Tuning an antibody Fv against a polyhydroxyalkanoic acid system protein

The target is a polyhydroxyalkanoic acid system protein from Sphingomonadales.

Target sequence: MRIAIPHELTREEVRRRMAGSSDQLKDYVPGGMADVETDWPNEDRMRLSVAAMGQEVTGHVDIEDAQVVFNVTLPPALSFFGPMIEKAIHKGGTKMLDHRSGRVAED

Starting Fv, with VH and VL each numbered sequentially: VH: QVQLVQSGAEVKKPGASVKVSCKASGYIFILDLIHWVRQAPGQGLEWVGWINLYFGDTFYAQKFRGRVTMTRDTSISTAYMELSRLRSDDTAVYYCARMTLSPEGGGLFLDPWGRGTLVTVSS VL: QAVLTQPPSVSGAPGQRVTISCTGSSSLSGAVNYIHWYQQLPGTAPKLLIYENNKRPSGVPDRFSGSKSGTSASLAITGLQAEDEADYYCQSNDYSNYASVFGGGTQLTVL

Computed backbone of the complex, before any changes:
Amino acid sequence: MRIAIPHELTREEVRRRMAGSSDQLKDYVPGGMADVETDWPNEDRMRLSVAAMGQEVTGHVDIEDAQVVFNVTLPPALSFFGPMIEKAIHKGGTKMLDHRSGRVAED
Amino acid sequence: QVQLVQSGAEVKKPGASVKVSCKASGYIFILDLIHWVRQAPGQGLEWVGWINLYFGDTFYAQKFRGRVTMTRDTSISTAYMELSRLRSDDTAVYYCARMTLSPEGGGLFLDPWGRGTLVTVSS
Amino acid sequence: QAVLTQPPSVSGAPGQRVTISCTGSSSLSGAVNYIHWYQQLPGTAPKLLIYENNKRPSGVPDRFSGSKSGTSASLAITGLQAEDEADYYCQSNDYSNYASVFGGGTQLTVL
């Protein structure tokens, strides 16, 4: 699945926020237990792997000037939840990329 | 301990509609689904569809598309199933059940089940 | 078009072993197409009996066991007791069609 989320931040600020956000993925698993691994093959791409409850979700996130693009591969057992996972990523990503959250620019 | 508490029995005439409720008490994950499954007298289980309580997404079995509507009220953790243009062969016990991921991953099973709501359609 | 097929009835005497088969269409043959089993006692809602082919929830006696190979699944009940007289349903999921699939049910009679 591909989810594009617009932002009004610099690429540097997006990168900083993404580095701090991996634990939020635990909201999608019973008991909150997930092994989240990320790395950065370059400054504009974060790869991710989430392993929980015998399932592995893999993907990457691309930083662009005006949007962030999530590319996620779901295992077959999670296909029932595909539409809901997409909405949750969009909602969580929109909140993370809100130019007013975490860093107040006024002043 | 999640529990599913269903509304009481209904008696309807052909052509009417019925709305059955299913209240979840206890914790529901944002991805969990509430399934509706019916059972006519002396018959097996028949899947009607599912709804996600958090997002409101639905999916209906083809047999019921156009006659069934599933809704929810997130403020009271309650799912609803409405069946319209009732016929006598809609007489059944209507169950709700929660579908969740198994702890060992990947298996999607129904636990718990509500006690069922008898809907009787007769003239 | 996924289908699960069960025999309509089985019977056994107290203390004996019975099996209930559940055969799926080819779309349900994958390793991720788990079979779950439900027991429905007369006049009650179904209750989860076996999940993920062969796992028992807490409170289910070990005389209930399950297995799956390809499209074929089986529920076994050993040491048959009168209270095991119930209807038994297998269930799987057709992930590509967002649908749950139930078998037709098997009525177990204890003689």

Every structure and outcome here comes from computational prediction, and none has been measured in an experiment.

VH F29->Y, in CDR-H1, is predicted to be neutral. The phenylalanine rests against V29 and P30 in a target loop. Tyrosine keeps target P30, trades V29 for G31 and hydrogen bonds to the G31 backbone. The new bond brings no net benefit, so the starting design remains the template, the best design so far and the one on which each mutant is built.

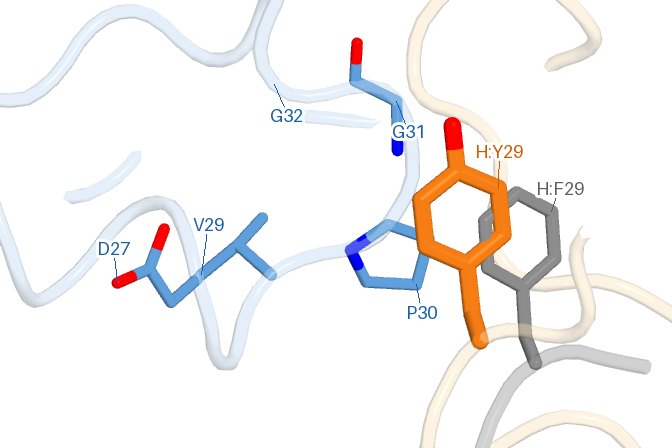
VH F29->Y near target V29, P30 and G31, with the old side chain in gray, the new one in orange and target residues in blue. Each close-up shows one of several predicted models, with close polar atoms joined by dashes; a bond that most other predictions lack is treated as absent in the text.

VH F29->I performs about as well as the template in silico. Isoleucine still touches target P30 but no longer reaches V29, while elsewhere VH D57 adds packing against target K87. An aromatic ring seems unnecessary at this position. The template is unchanged.

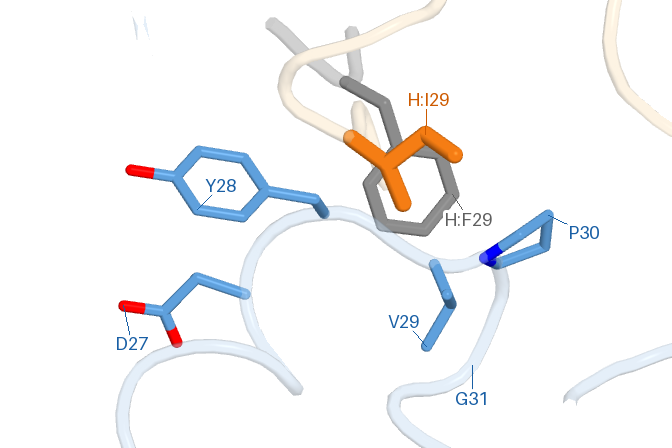
VH F29->I beside target Y28, V29 and P30.

VH N52->Q, in CDR-H2, gives a large predicted loss. The asparagine lies against M84 on a target helix, whereas the mutant cannot be placed reliably on the target. Glutamine carries the same amide one methylene farther out, which suggests that there is little room for extra length here. VH N52 stays.

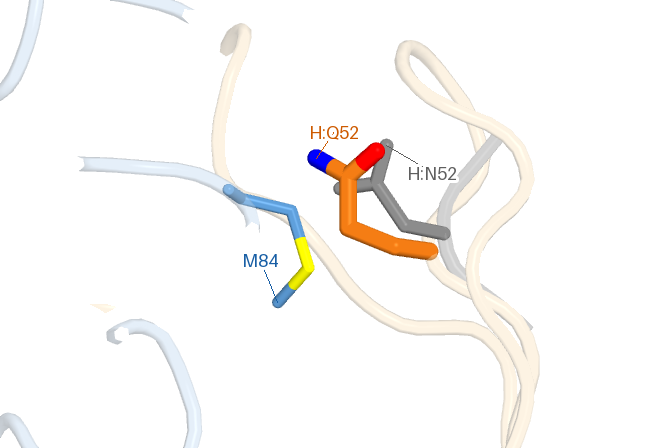
VH N52->Q overlaid on the template's pose, next to target M84.

VH F55->R, also in CDR-H2, is predicted to destabilize the complex severely. The phenylalanine covers target M84, K87 and A88. The mutant's pose is too uncertain to read contacts from, but arginine would remove a nonpolar ring and bring a positive charge near target K87, and either could be costly. The mutation is dropped.

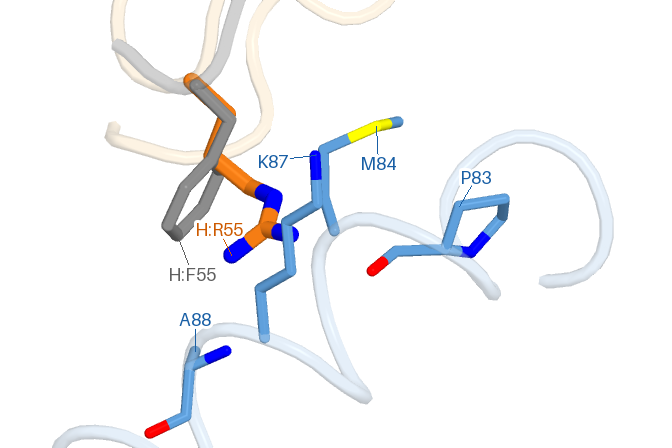
VH F55->R overlaid on the template's pose, with target M84, K87 and A88.

With VH F29->W, predicted stability hardly moves. Tryptophan retains the contact with target P30, gives up V29 and hydrogen bonds to the backbone of target Y28. This site accepts side chains of quite different sizes without rewarding any of those tried, and the template keeps its phenylalanine.

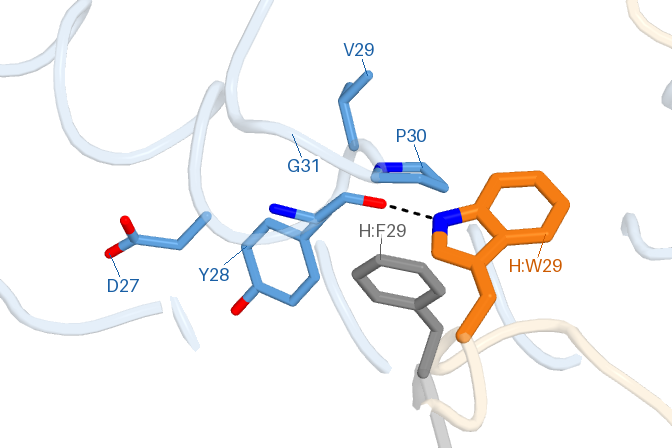
VH F29->W alongside target Y28, V29 and P30.

VH G106->W, in CDR-H3, comes out level with the template in silico. Glycine only grazes target M53, Q55 and A77, while tryptophan spreads over target A52, Q55, E56, V57, P75 and L78. VH L101 also picks up target P30. The contacts do not explain why so much added packing earns nothing, a reminder that touching more of the target need not improve a design. The mutation is not kept.

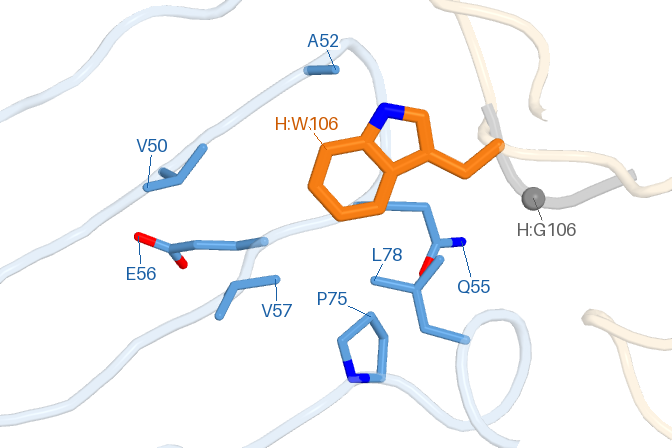
VH G106->W among target A52, Q55, E56, V57, P75 and L78.

VH L31->V, in CDR-H1, underperforms the template by a wide margin in silico. Leucine sits in a hydrophobic patch formed by target F81, M84 and I85, and with valine no dependable arrangement of the complex emerges. Valine is also nonpolar, but it is shorter and branches next to the backbone, so reach and shape probably matter here. VH L31 is retained.

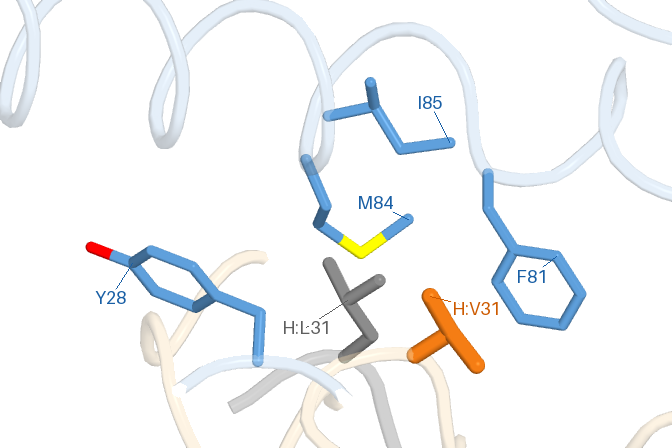
VH L31->V with target F81, M84 and I85.

VL Y98->L, in CDR-L3, brings neither a predicted gain nor a loss. Tyrosine leans on target F80, and leucine preserves that contact while adding target S79. An aliphatic side chain can apparently stand in for the ring, but the template keeps the tyrosine.

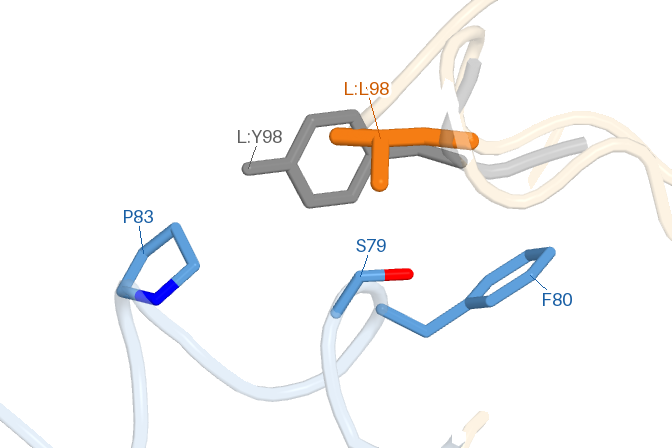
VL Y98->L near target S79, F80 and P83.

VH F55->M is predicted to destabilize the complex. Where phenylalanine spans target M84, K87 and A88, methionine reaches only M84. Since methionine is uncharged, charge alone cannot account for both results at this position. A broad, rigid ring likely covers this face of the helix better than either flexible chain, and VH F55 stays.

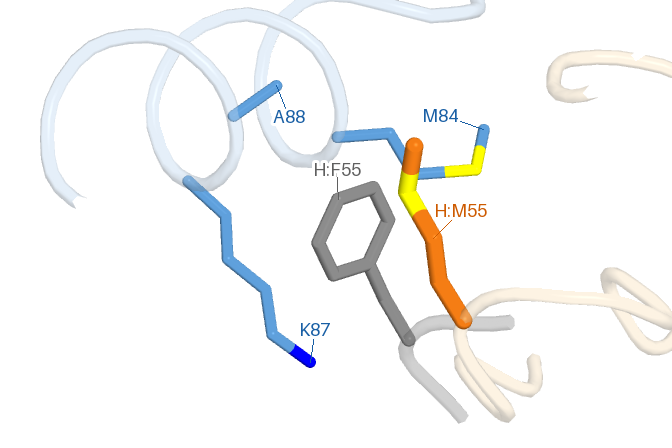
VH F55->M beside target M84, K87 and A88.

VH G105->H, in CDR-H3, leaves predicted stability about where it was. The glycine forms a main-chain hydrogen bond with the backbone of target M53. Histidine loses it and merely brushes target M53 and G54. Meanwhile VH E104 gains a backbone hydrogen bond to target G54, and VH L108 slips off target F80. One backbone bond may be compensating for the other. The template does not change.

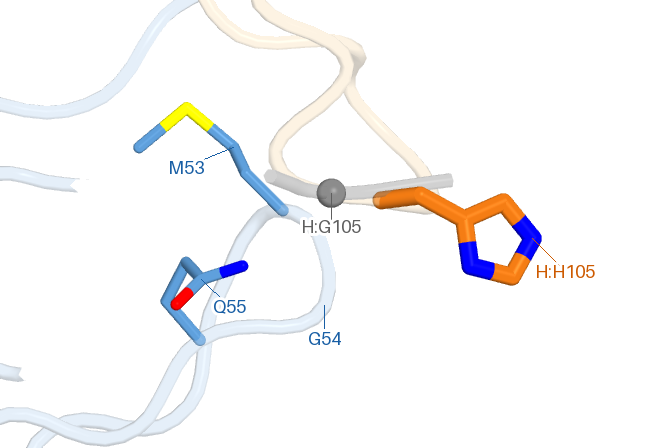
VH G105->H next to target M53, G54 and Q55.

For VH W50->I, in CDR-H2, the result is a large predicted loss. Tryptophan presses against target M84, and the mutant's placement is too doubtful to assign new contacts. The much smaller isoleucine may leave a gap beside that methionine, or give less support to neighboring binder residues. VH W50 remains.

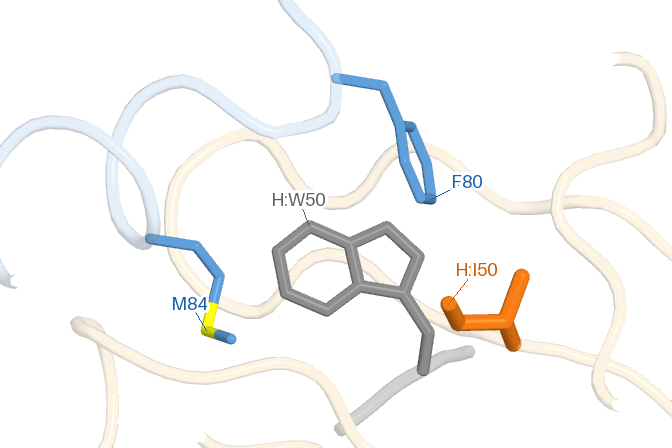
VH W50->I with target F80 and M84.

VH G106->V roughly matches the template in silico. In place of glycine's glancing contacts, valine packs against target Q55, A77 and L78, and its backbone hydrogen bonds to that of target M53. As with tryptophan, the site has room for a side chain, yet filling it brings no evident advantage. The glycine stays.

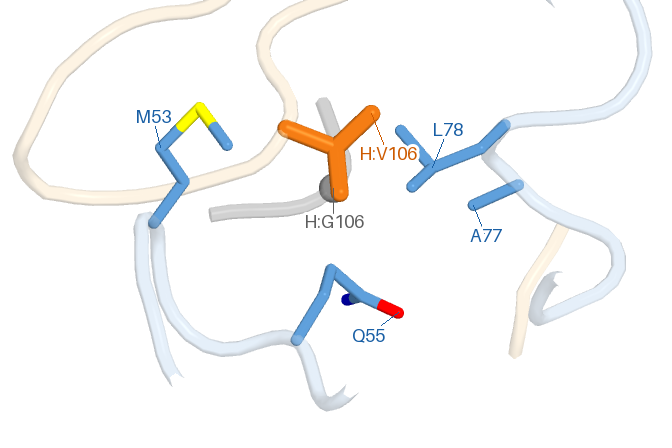
VH G106->V among target M53, Q55, A77 and L78.

VH D57->I, in CDR-H2, is predicted to stabilize the complex. Aspartate touches target M84 and forms a salt bridge with target K87. Isoleucine gives up the charge pair and packs against target P83, M84 and K87. Elsewhere, VL Y98 gains target P83 and VL Y95 loses target A77. Surface salt bridges are often worth little because water competes for both partners, so covering the proline, the methionine and the lysine's hydrocarbon stem plausibly pays more. This mutant becomes the template.

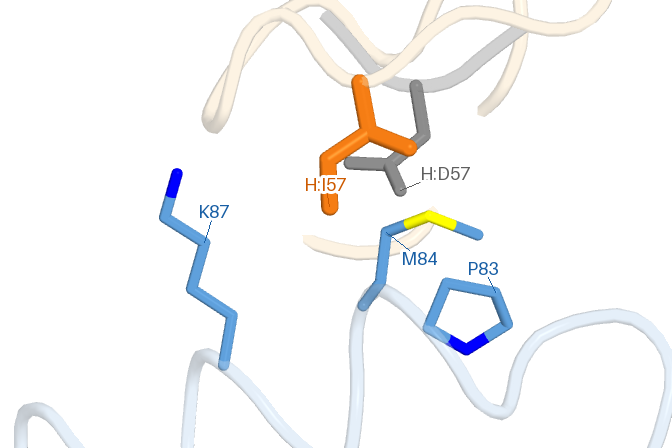
VH D57->I beside target P83, M84 and K87.

VL Y95->M, in CDR-L3, outperforms the new template in silico. In the starting design the tyrosine touches target P76, A77 and F80 and has a backbone hydrogen bond with target S79, but in the current template it packs only against F80. Methionine has that same partner, so the contacts do not explain the gain. Its flexible side chain may simply fit the ring more comfortably. The mutation is carried forward.

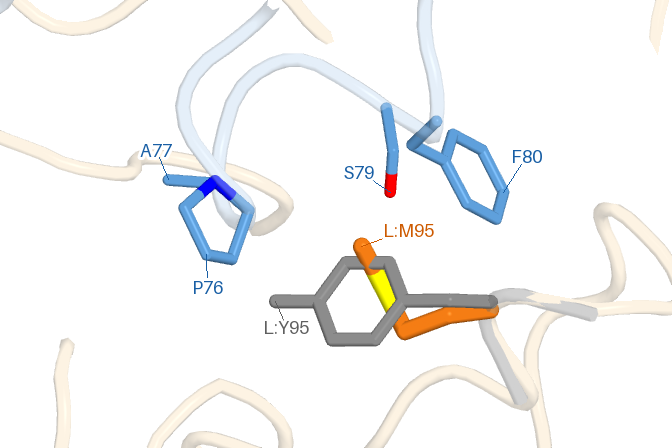
VL Y95->M near target P76, A77, S79 and F80.

The best design overall is VH D57->I + VL Y95->M. It shows a large predicted gain over the starting Fv, although its interface is modelled with only moderate confidence.

Final sequence: VH: QVQLVQSGAEVKKPGASVKVSCKASGYIFILDLIHWVRQAPGQGLEWVGWINLYFGITFYAQKFRGRVTMTRDTSISTAYMELSRLRSDDTAVYYCARMTLSPEGGGLFLDPWGRGTLVTVSS VL: QAVLTQPPSVSGAPGQRVTISCTGSSSLSGAVNYIHWYQQLPGTAPKLLIYENNKRPSGVPDRFSGSKSGTSASLAITGLQAEDEADYYCQSNDMSNYASVFGGGTQLTVL

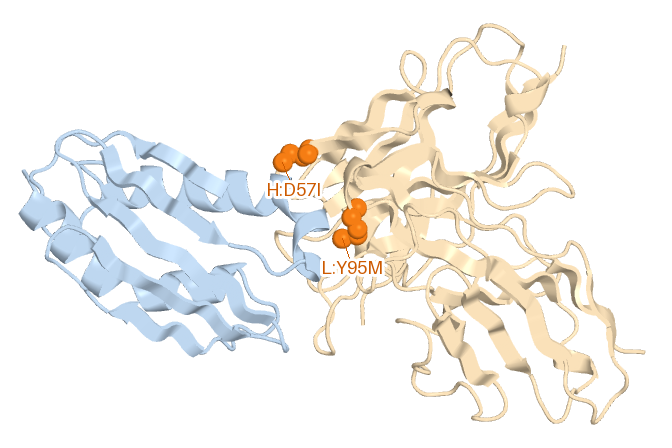
The whole final complex, with the target in pale blue, the binder in pale orange, and VH I57 and VL M95 as orange spheres.

The predictions favor a binder that wraps closely fitted, mostly nonpolar side chains around the target's helical patch of F80, F81 and M84. Target M84 is surrounded by VH L31, L33, W50, N52, F55 and I57. Target F80 meets VH L33, W50, M99 and L108 together with VL N93, M95 and Y98. Among the residues compared, the preferences in VH are a full-length leucine at 31, large aromatics at 50 and 55, a short amide at 52, and isoleucine over aspartate at 57, even at the price of a salt bridge. At VL 95, methionine is favored over tyrosine, at least with VH I57 present.

The predictions argue against shrinking VH L31 or W50, lengthening VH N52, or replacing the ring of VH F55 with a flexible chain, especially a positively charged one. VH 29, 105 and 106 and VL 98 tolerate the substitutions tried, but extra packing or hydrogen bonds there bring no predicted gain. What this target appears to reward is the fit around its helix from F80 to A88.